# A helical minibinder against a DUF3293 protein

We began with an 83-residue helical minibinder, its last two helices resting against a DUF3293 domain-containing protein from Verrucomicrobiota.

Starting design: SLTPEQLLQLFARFFAEKQGMTLEEALEEAKKTATPEERAQLERVLAGEITDPREIVALLRAYLQKQPEIAEAYMRFAAERFQ

Target: MDDAELKLFASTVFLGEPLPANWPASFVIINAWETTGETWPLERNQAADEALRQALERVGLRHHRVTGASPDLVHQEPSWAVDMSKESADELADHFLQVAFFAVEQGTLFVVPTGLPEAAVPLGPWSDRLR

All structures and outcomes here were computed, not measured, with each substitution judged from a predicted interface.

Binder Leu64, Tyr74 and Met75 gathered around target Leu97, while binder Phe82 lay against target Val59, Glu91, Leu92 and His95. Salt bridges joined binder Arg61 to target Asp94, and binder Glu72 to target Arg44. Each variant was made from the best binder so far, the working design, and replaced it only by improving on it.

## Glutamate 69 to aspartate

Our model estimated that changing glutamate 69 to aspartate left binding about the same. The shorter acid formed a salt bridge with target Arg44, but binder Met75 lost contact with target Leu97. We kept glutamate.

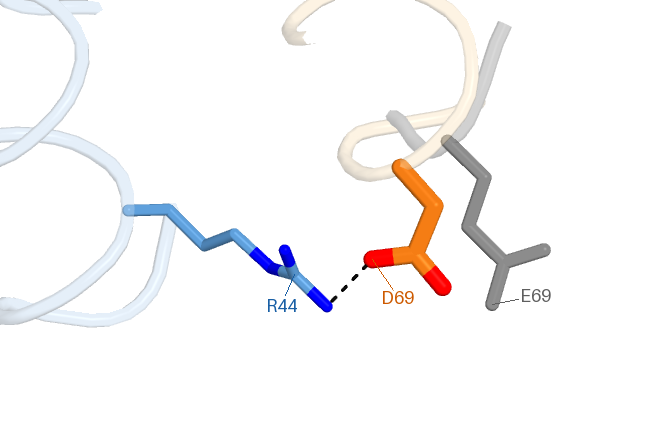
Glutamate 69 to aspartate beside target Arg44, with the old side chain gray, the new orange and the target blue. The close-ups each come from a single predicted structure, whose polar contacts are dashed; some don't hold up in repeat predictions, and the text doesn't count them.

## Glutamate 80 to methionine

In the prediction, glutamate 80 to methionine rendered the binder far less sticky. Glutamate had only grazed target Arg58, yet the variant could not be placed reliably. Perhaps the opposite charges had attracted at a distance.

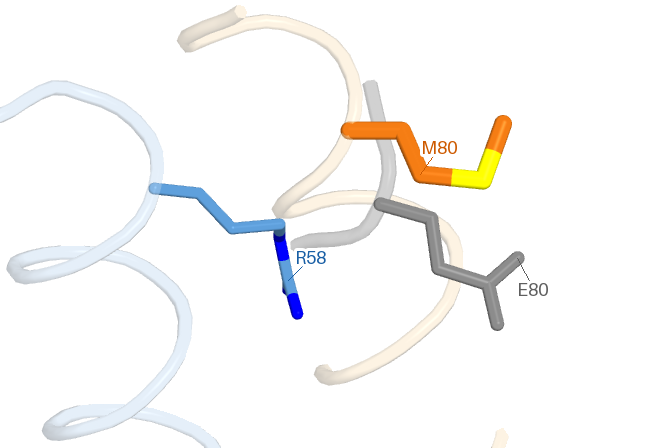
Glutamate 80 to methionine near target Arg58.

## Leucine 7 to glutamine, arginine 61 to histidine, phenylalanine 82 to histidine

In this variant, predicted recognition of the target was far poorer, and no dependable complex emerged. The binder gave up both the arginine that paired with target Asp94 and the phenyl ring beside target Leu92, but no single substitution could be blamed.

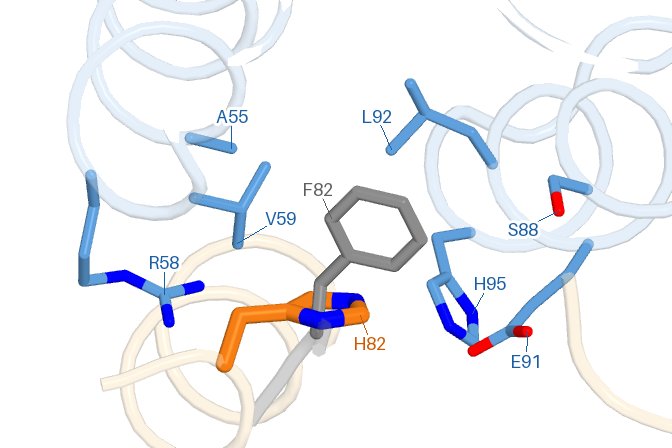
Phenylalanine 82 to histidine, overlaid on the earlier pose, near target Val59, Leu92 and His95.

## Alanine 71 to asparagine

Put simply, alanine 71 to asparagine made the modelled binder stick less tightly. Both residues rested on target Trp40, but binder Arg61 lost its salt bridge and binder Gln65 its hydrogen bond to the backbone of target Leu97. New contacts appeared elsewhere, suggesting that the larger side chain shifted the binder.

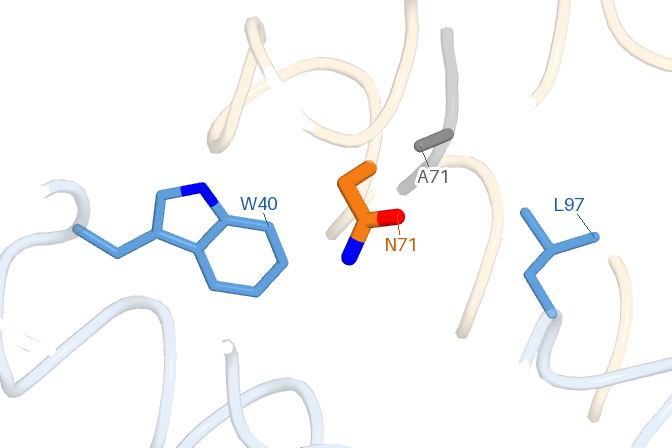
Alanine 71 to asparagine with target Trp40 and Leu97.

## Leucine 2 to arginine, methionine 75 to glutamine, alanine 79 to valine

Our model estimated that these substitutions together boosted binding, and all three entered the working design. Binder Arg2 kept leucine's contacts with target Glu91, adding a salt bridge to that acid and a hydrogen bond to target His95. Binder Gln75 still touched target Trp40 and Phe96 but left Ala48 and Leu97, while binder Val79 preserved alanine's contacts. The new charge pair offered a plausible explanation, though it was never tested alone.

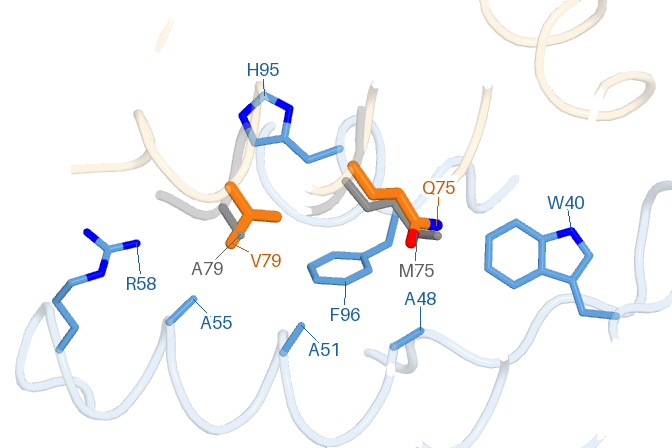
Methionine 75 to glutamine and alanine 79 to valine near target Trp40, Arg58 and Phe96.

## Phenylalanine 82 to tryptophan

As computed, phenylalanine 82 to tryptophan rendered the binder much less sticky. The larger ring reached target Leu61 and Met84 but left His95, and binder Arg54 lost a salt bridge with target Glu118. Despite new polar contacts elsewhere, the extra bulk may have spoiled the fit.

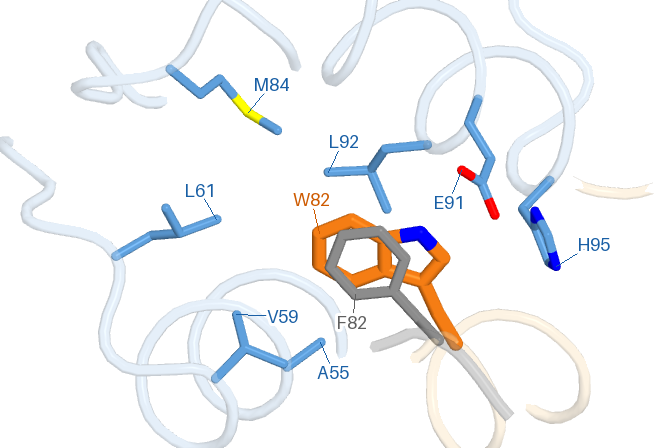
Phenylalanine 82 to tryptophan among target Val59, Leu61, Met84 and His95.

## Proline 68 to isoleucine, phenylalanine 82 to leucine, glutamine 83 to histidine

With these substitutions, predicted recognition was far poorer, leaving no trustworthy placement. Leucine may have underfilled the phenylalanine site beside target Val59, but losing the proline that touched target Glu38 could have mattered as much.

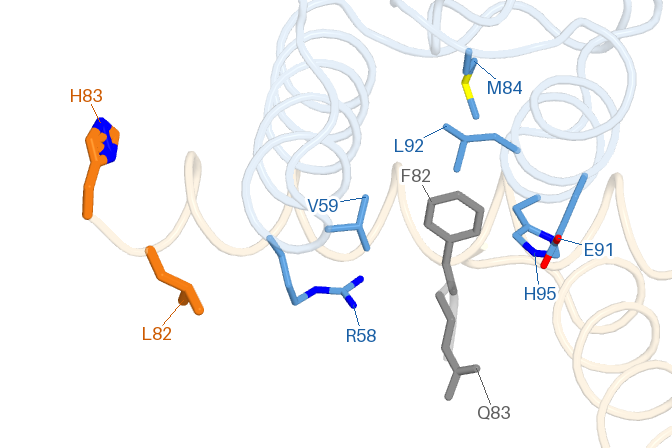
Phenylalanine 82 to leucine and glutamine 83 to histidine, overlaid on the earlier pose, near target Val59 and Leu92.

## Arginine 61 to aspartate

Quite simply, arginine 61 to aspartate made the predicted grip far looser, and the binder's position became uncertain. Arginine had paired with target Asp94 and lain against Leu97 and Thr114. A short acid probably lost that reach and repelled its former partner.

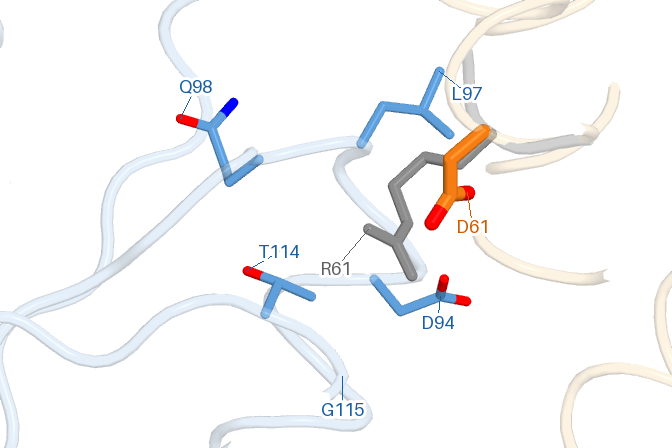
Arginine 61 to aspartate, overlaid on the earlier pose, near target Asp94, Leu97 and Thr114.

## Glutamine 75 to histidine

Our model estimated that glutamine 75 to histidine diminished binding. The ring kept contact with target Trp40 and Phe96 and added Leu97, but the links from binder Arg54 to target Glu118 and binder Tyr74 to target Asp94 disappeared. The extra packing apparently did not compensate.

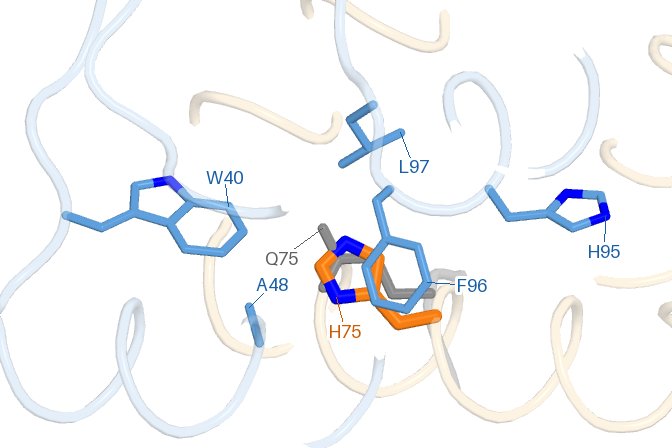
Glutamine 75 to histidine among target Trp40, Phe96 and Leu97.

## Alanine 16 to glutamate

In the model, alanine 16 to glutamate rendered the binder stickier, and we carried it forward. Neither residue, on the binder's first helix, touched the target consistently, so the contacts did not explain the gain.

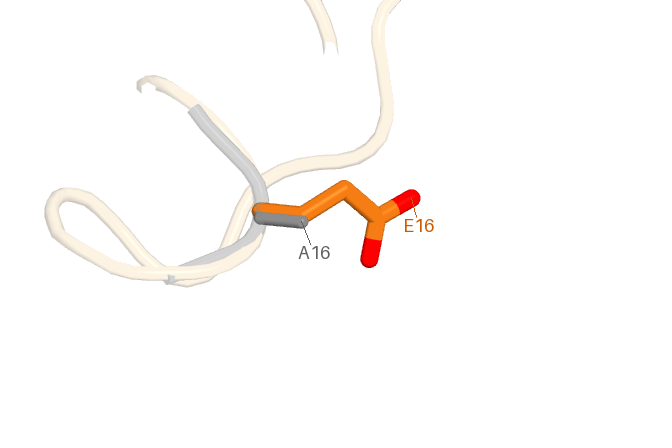
Alanine 16 to glutamate, with no target residue close enough to draw.

## Arginine 2 to tyrosine, alanine 71 to serine, glutamine 83 to asparagine

In this variant, computed recognition was much poorer. Binder Tyr2 still touched target Glu91, but without arginine's salt bridge or hydrogen bonds. Target Arg44 gained a hydrogen bond with binder Ser71 and lost its pairing with binder Glu72. Either missing charge pair could have contributed.

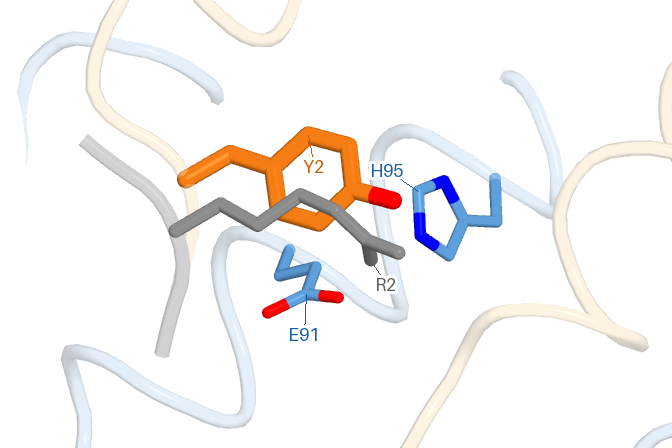
Arginine 2 to tyrosine beside target Glu91 and His95.

## Leucine 64 to tyrosine, lysine 66 to histidine, tyrosine 74 to phenylalanine

Put simply, this trio was predicted to make the binder stick far less tightly, with no convincing arrangement. Tyrosine at 64 might have crowded target Leu97, and phenylalanine at 74 lacked the hydroxyl for hydrogen bonding to target Asp94.

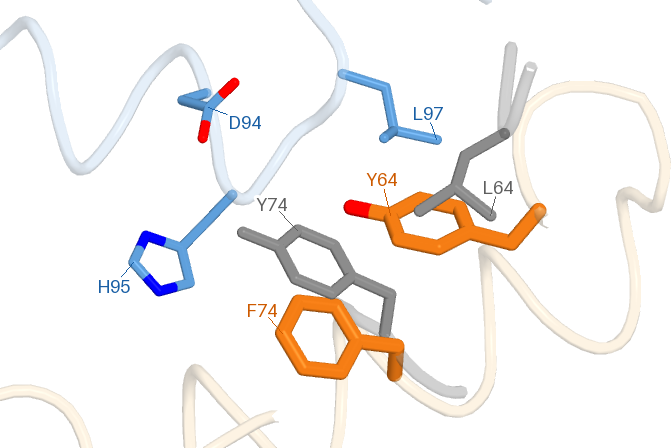
Tyrosine 74 to phenylalanine and leucine 64 to tyrosine near target Asp94, His95 and Leu97.

## Leucine 10 to tyrosine, glutamine 65 to aspartate, glutamate 69 to phenylalanine

Our model estimated that this combination greatly diminished binding, and it found no reliable fit. Binder Gln65 had hydrogen bonded to the backbone of target Leu97, which a shorter acid might not manage. The other two positions had been peripheral, but their new rings could also have interfered.

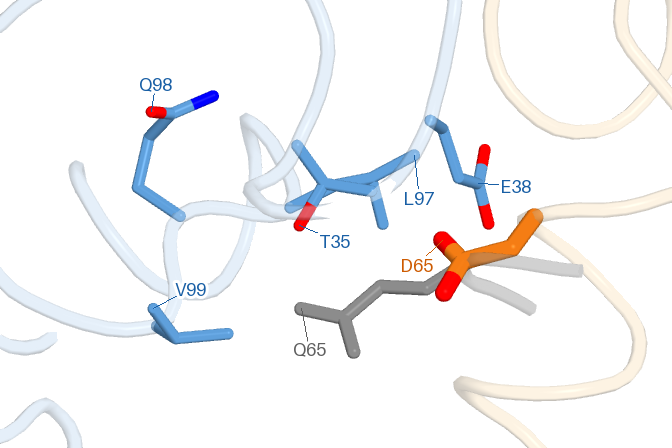
Glutamine 65 to aspartate near target Glu38 and Leu97.

## Arginine 61 to valine

As modelled, arginine 61 to valine rendered the binder far less sticky and left its placement unresolved. Valine could neither repel target Asp94 nor pair with it, suggesting that arginine's own charge and reach mattered.

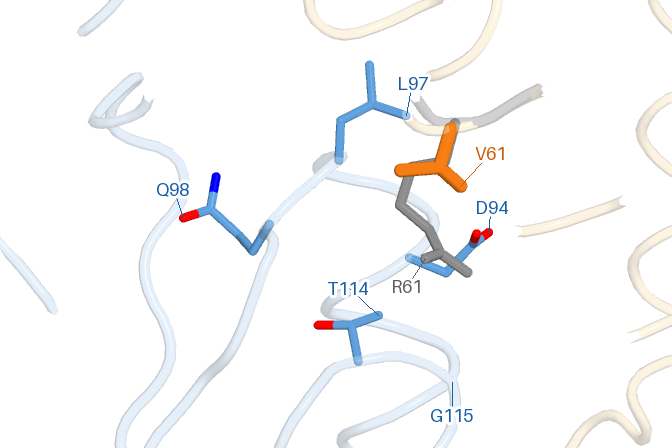
Arginine 61 to valine, overlaid on the earlier pose, near target Asp94 and Leu97.

## Proline 68 to alanine

In the proline 68 to alanine variant, predicted recognition was far poorer, with no credible complex. Proline only brushed target Trp40 and Arg44 in the working design, so its value may have lain in constraining the start of the binder's last helix.

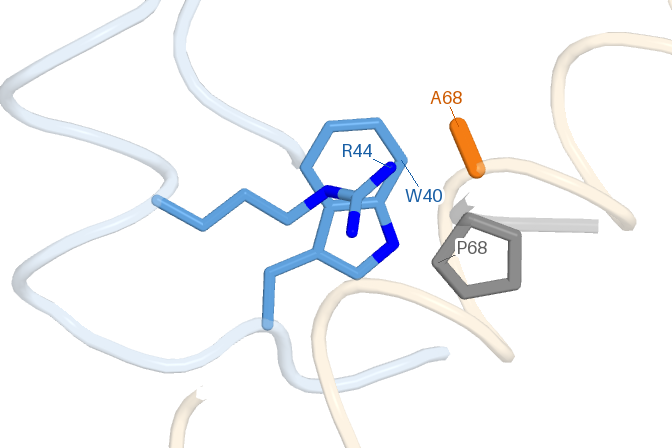
Proline 68 to alanine, overlaid on the earlier pose, near target Trp40 and Arg44.

## Glutamate 80 to histidine

In short, glutamate 80 to histidine made the modelled binder hold far less tightly. Histidine made no lasting target contact. As with methionine, lost attraction to target Arg58 was possible, though so faint a contact hardly explained the drop.

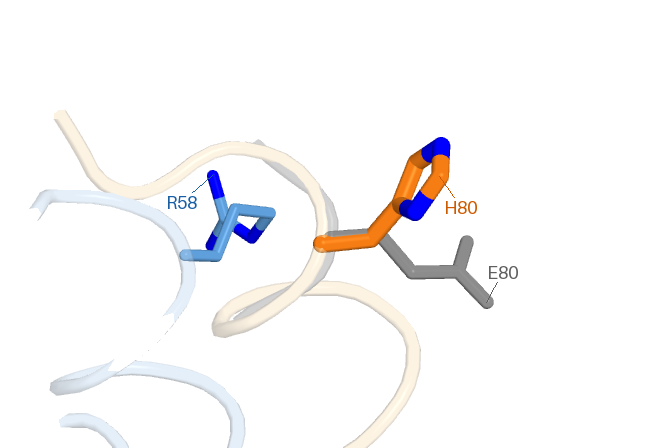
Glutamate 80 to histidine near target Arg58.

## Proline 68 to asparagine

Our model estimated that proline 68 to asparagine sharply diminished binding, leaving the complex ill defined. A polar residue near target Trp40 and Arg44 thus fared like alanine, again pointing toward proline's backbone geometry.

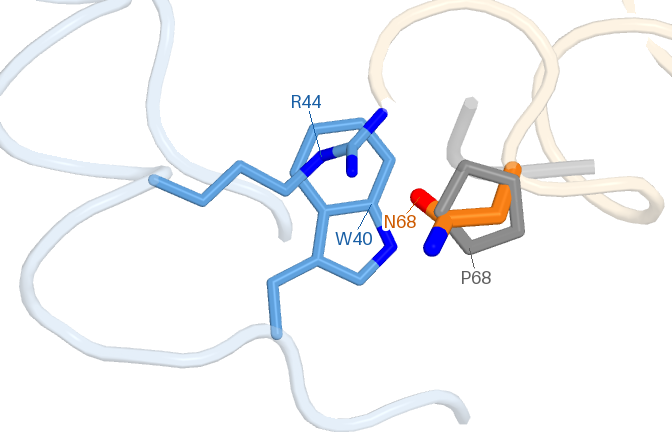
Proline 68 to asparagine, overlaid on the earlier pose, near target Trp40 and Arg44.

## Phenylalanine 11 to lysine

In the prediction, phenylalanine 11 to lysine rendered the binder far stickier, and we kept it. The ring on the first helix had scarcely reached target Asp94, whereas the flexible, positive lysine formed a salt bridge with it, alongside binder Arg61. That apparently outweighed the hydrogen bonds lost from binder Arg2 to target His95 and binder Tyr74 to target Asp94.

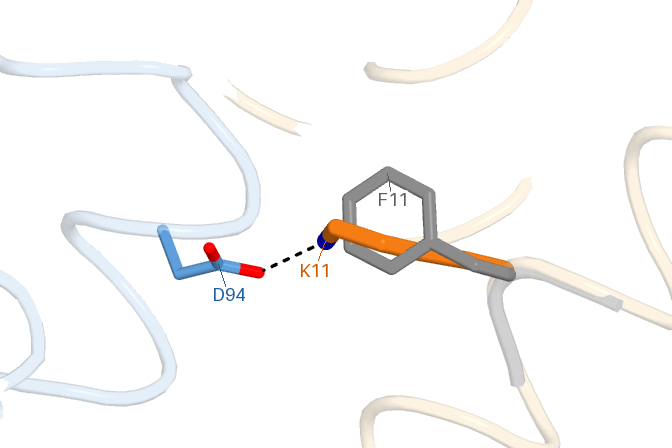
Phenylalanine 11 to lysine beside target Asp94.

## What this target wanted

The best design carried Arg2, Lys11, Glu16, Gln75 and Val79, and was predicted to bind far better than the start, with a confidently modelled interface.

Final design: SRTPEQLLQLKARFFEEKQGMTLEEALEEAKKTATPEERAQLERVLAGEITDPREIVALLRAYLQKQPEIAEAYQRFAVERFQ

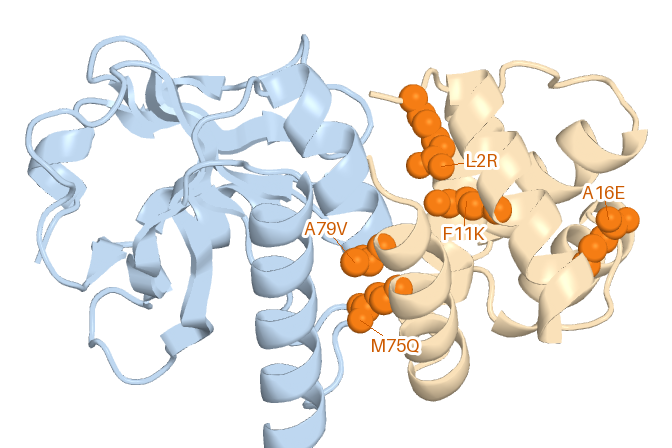
The final complex, with the target pale blue, the binder pale orange and the substituted side chains as orange spheres.

The predictions favored long, positive side chains facing the target's acids: binder Lys11 and Arg61 at target Asp94, binder Arg2 at target Glu91, and binder Arg54 at target Glu118. Binder Glu72 supplied the reverse pairing with target Arg44.

They also favored snug packing, with binder Leu64, Tyr74 and the hydrogen-bonding Gln65 around target Leu97, binder Gln75 and Val79 on target Phe96, and binder Phe82 against target Val59, Leu92 and His95. Binder Pro68, Glu80 and Glu16 were preferred despite little or no contact.

They argued against removing the binder's arginine at 61, proline at 68 or acid at 80, and against the bulkier asparagine at 71, histidine at 75 and tryptophan at 82, even where these brought new contacts.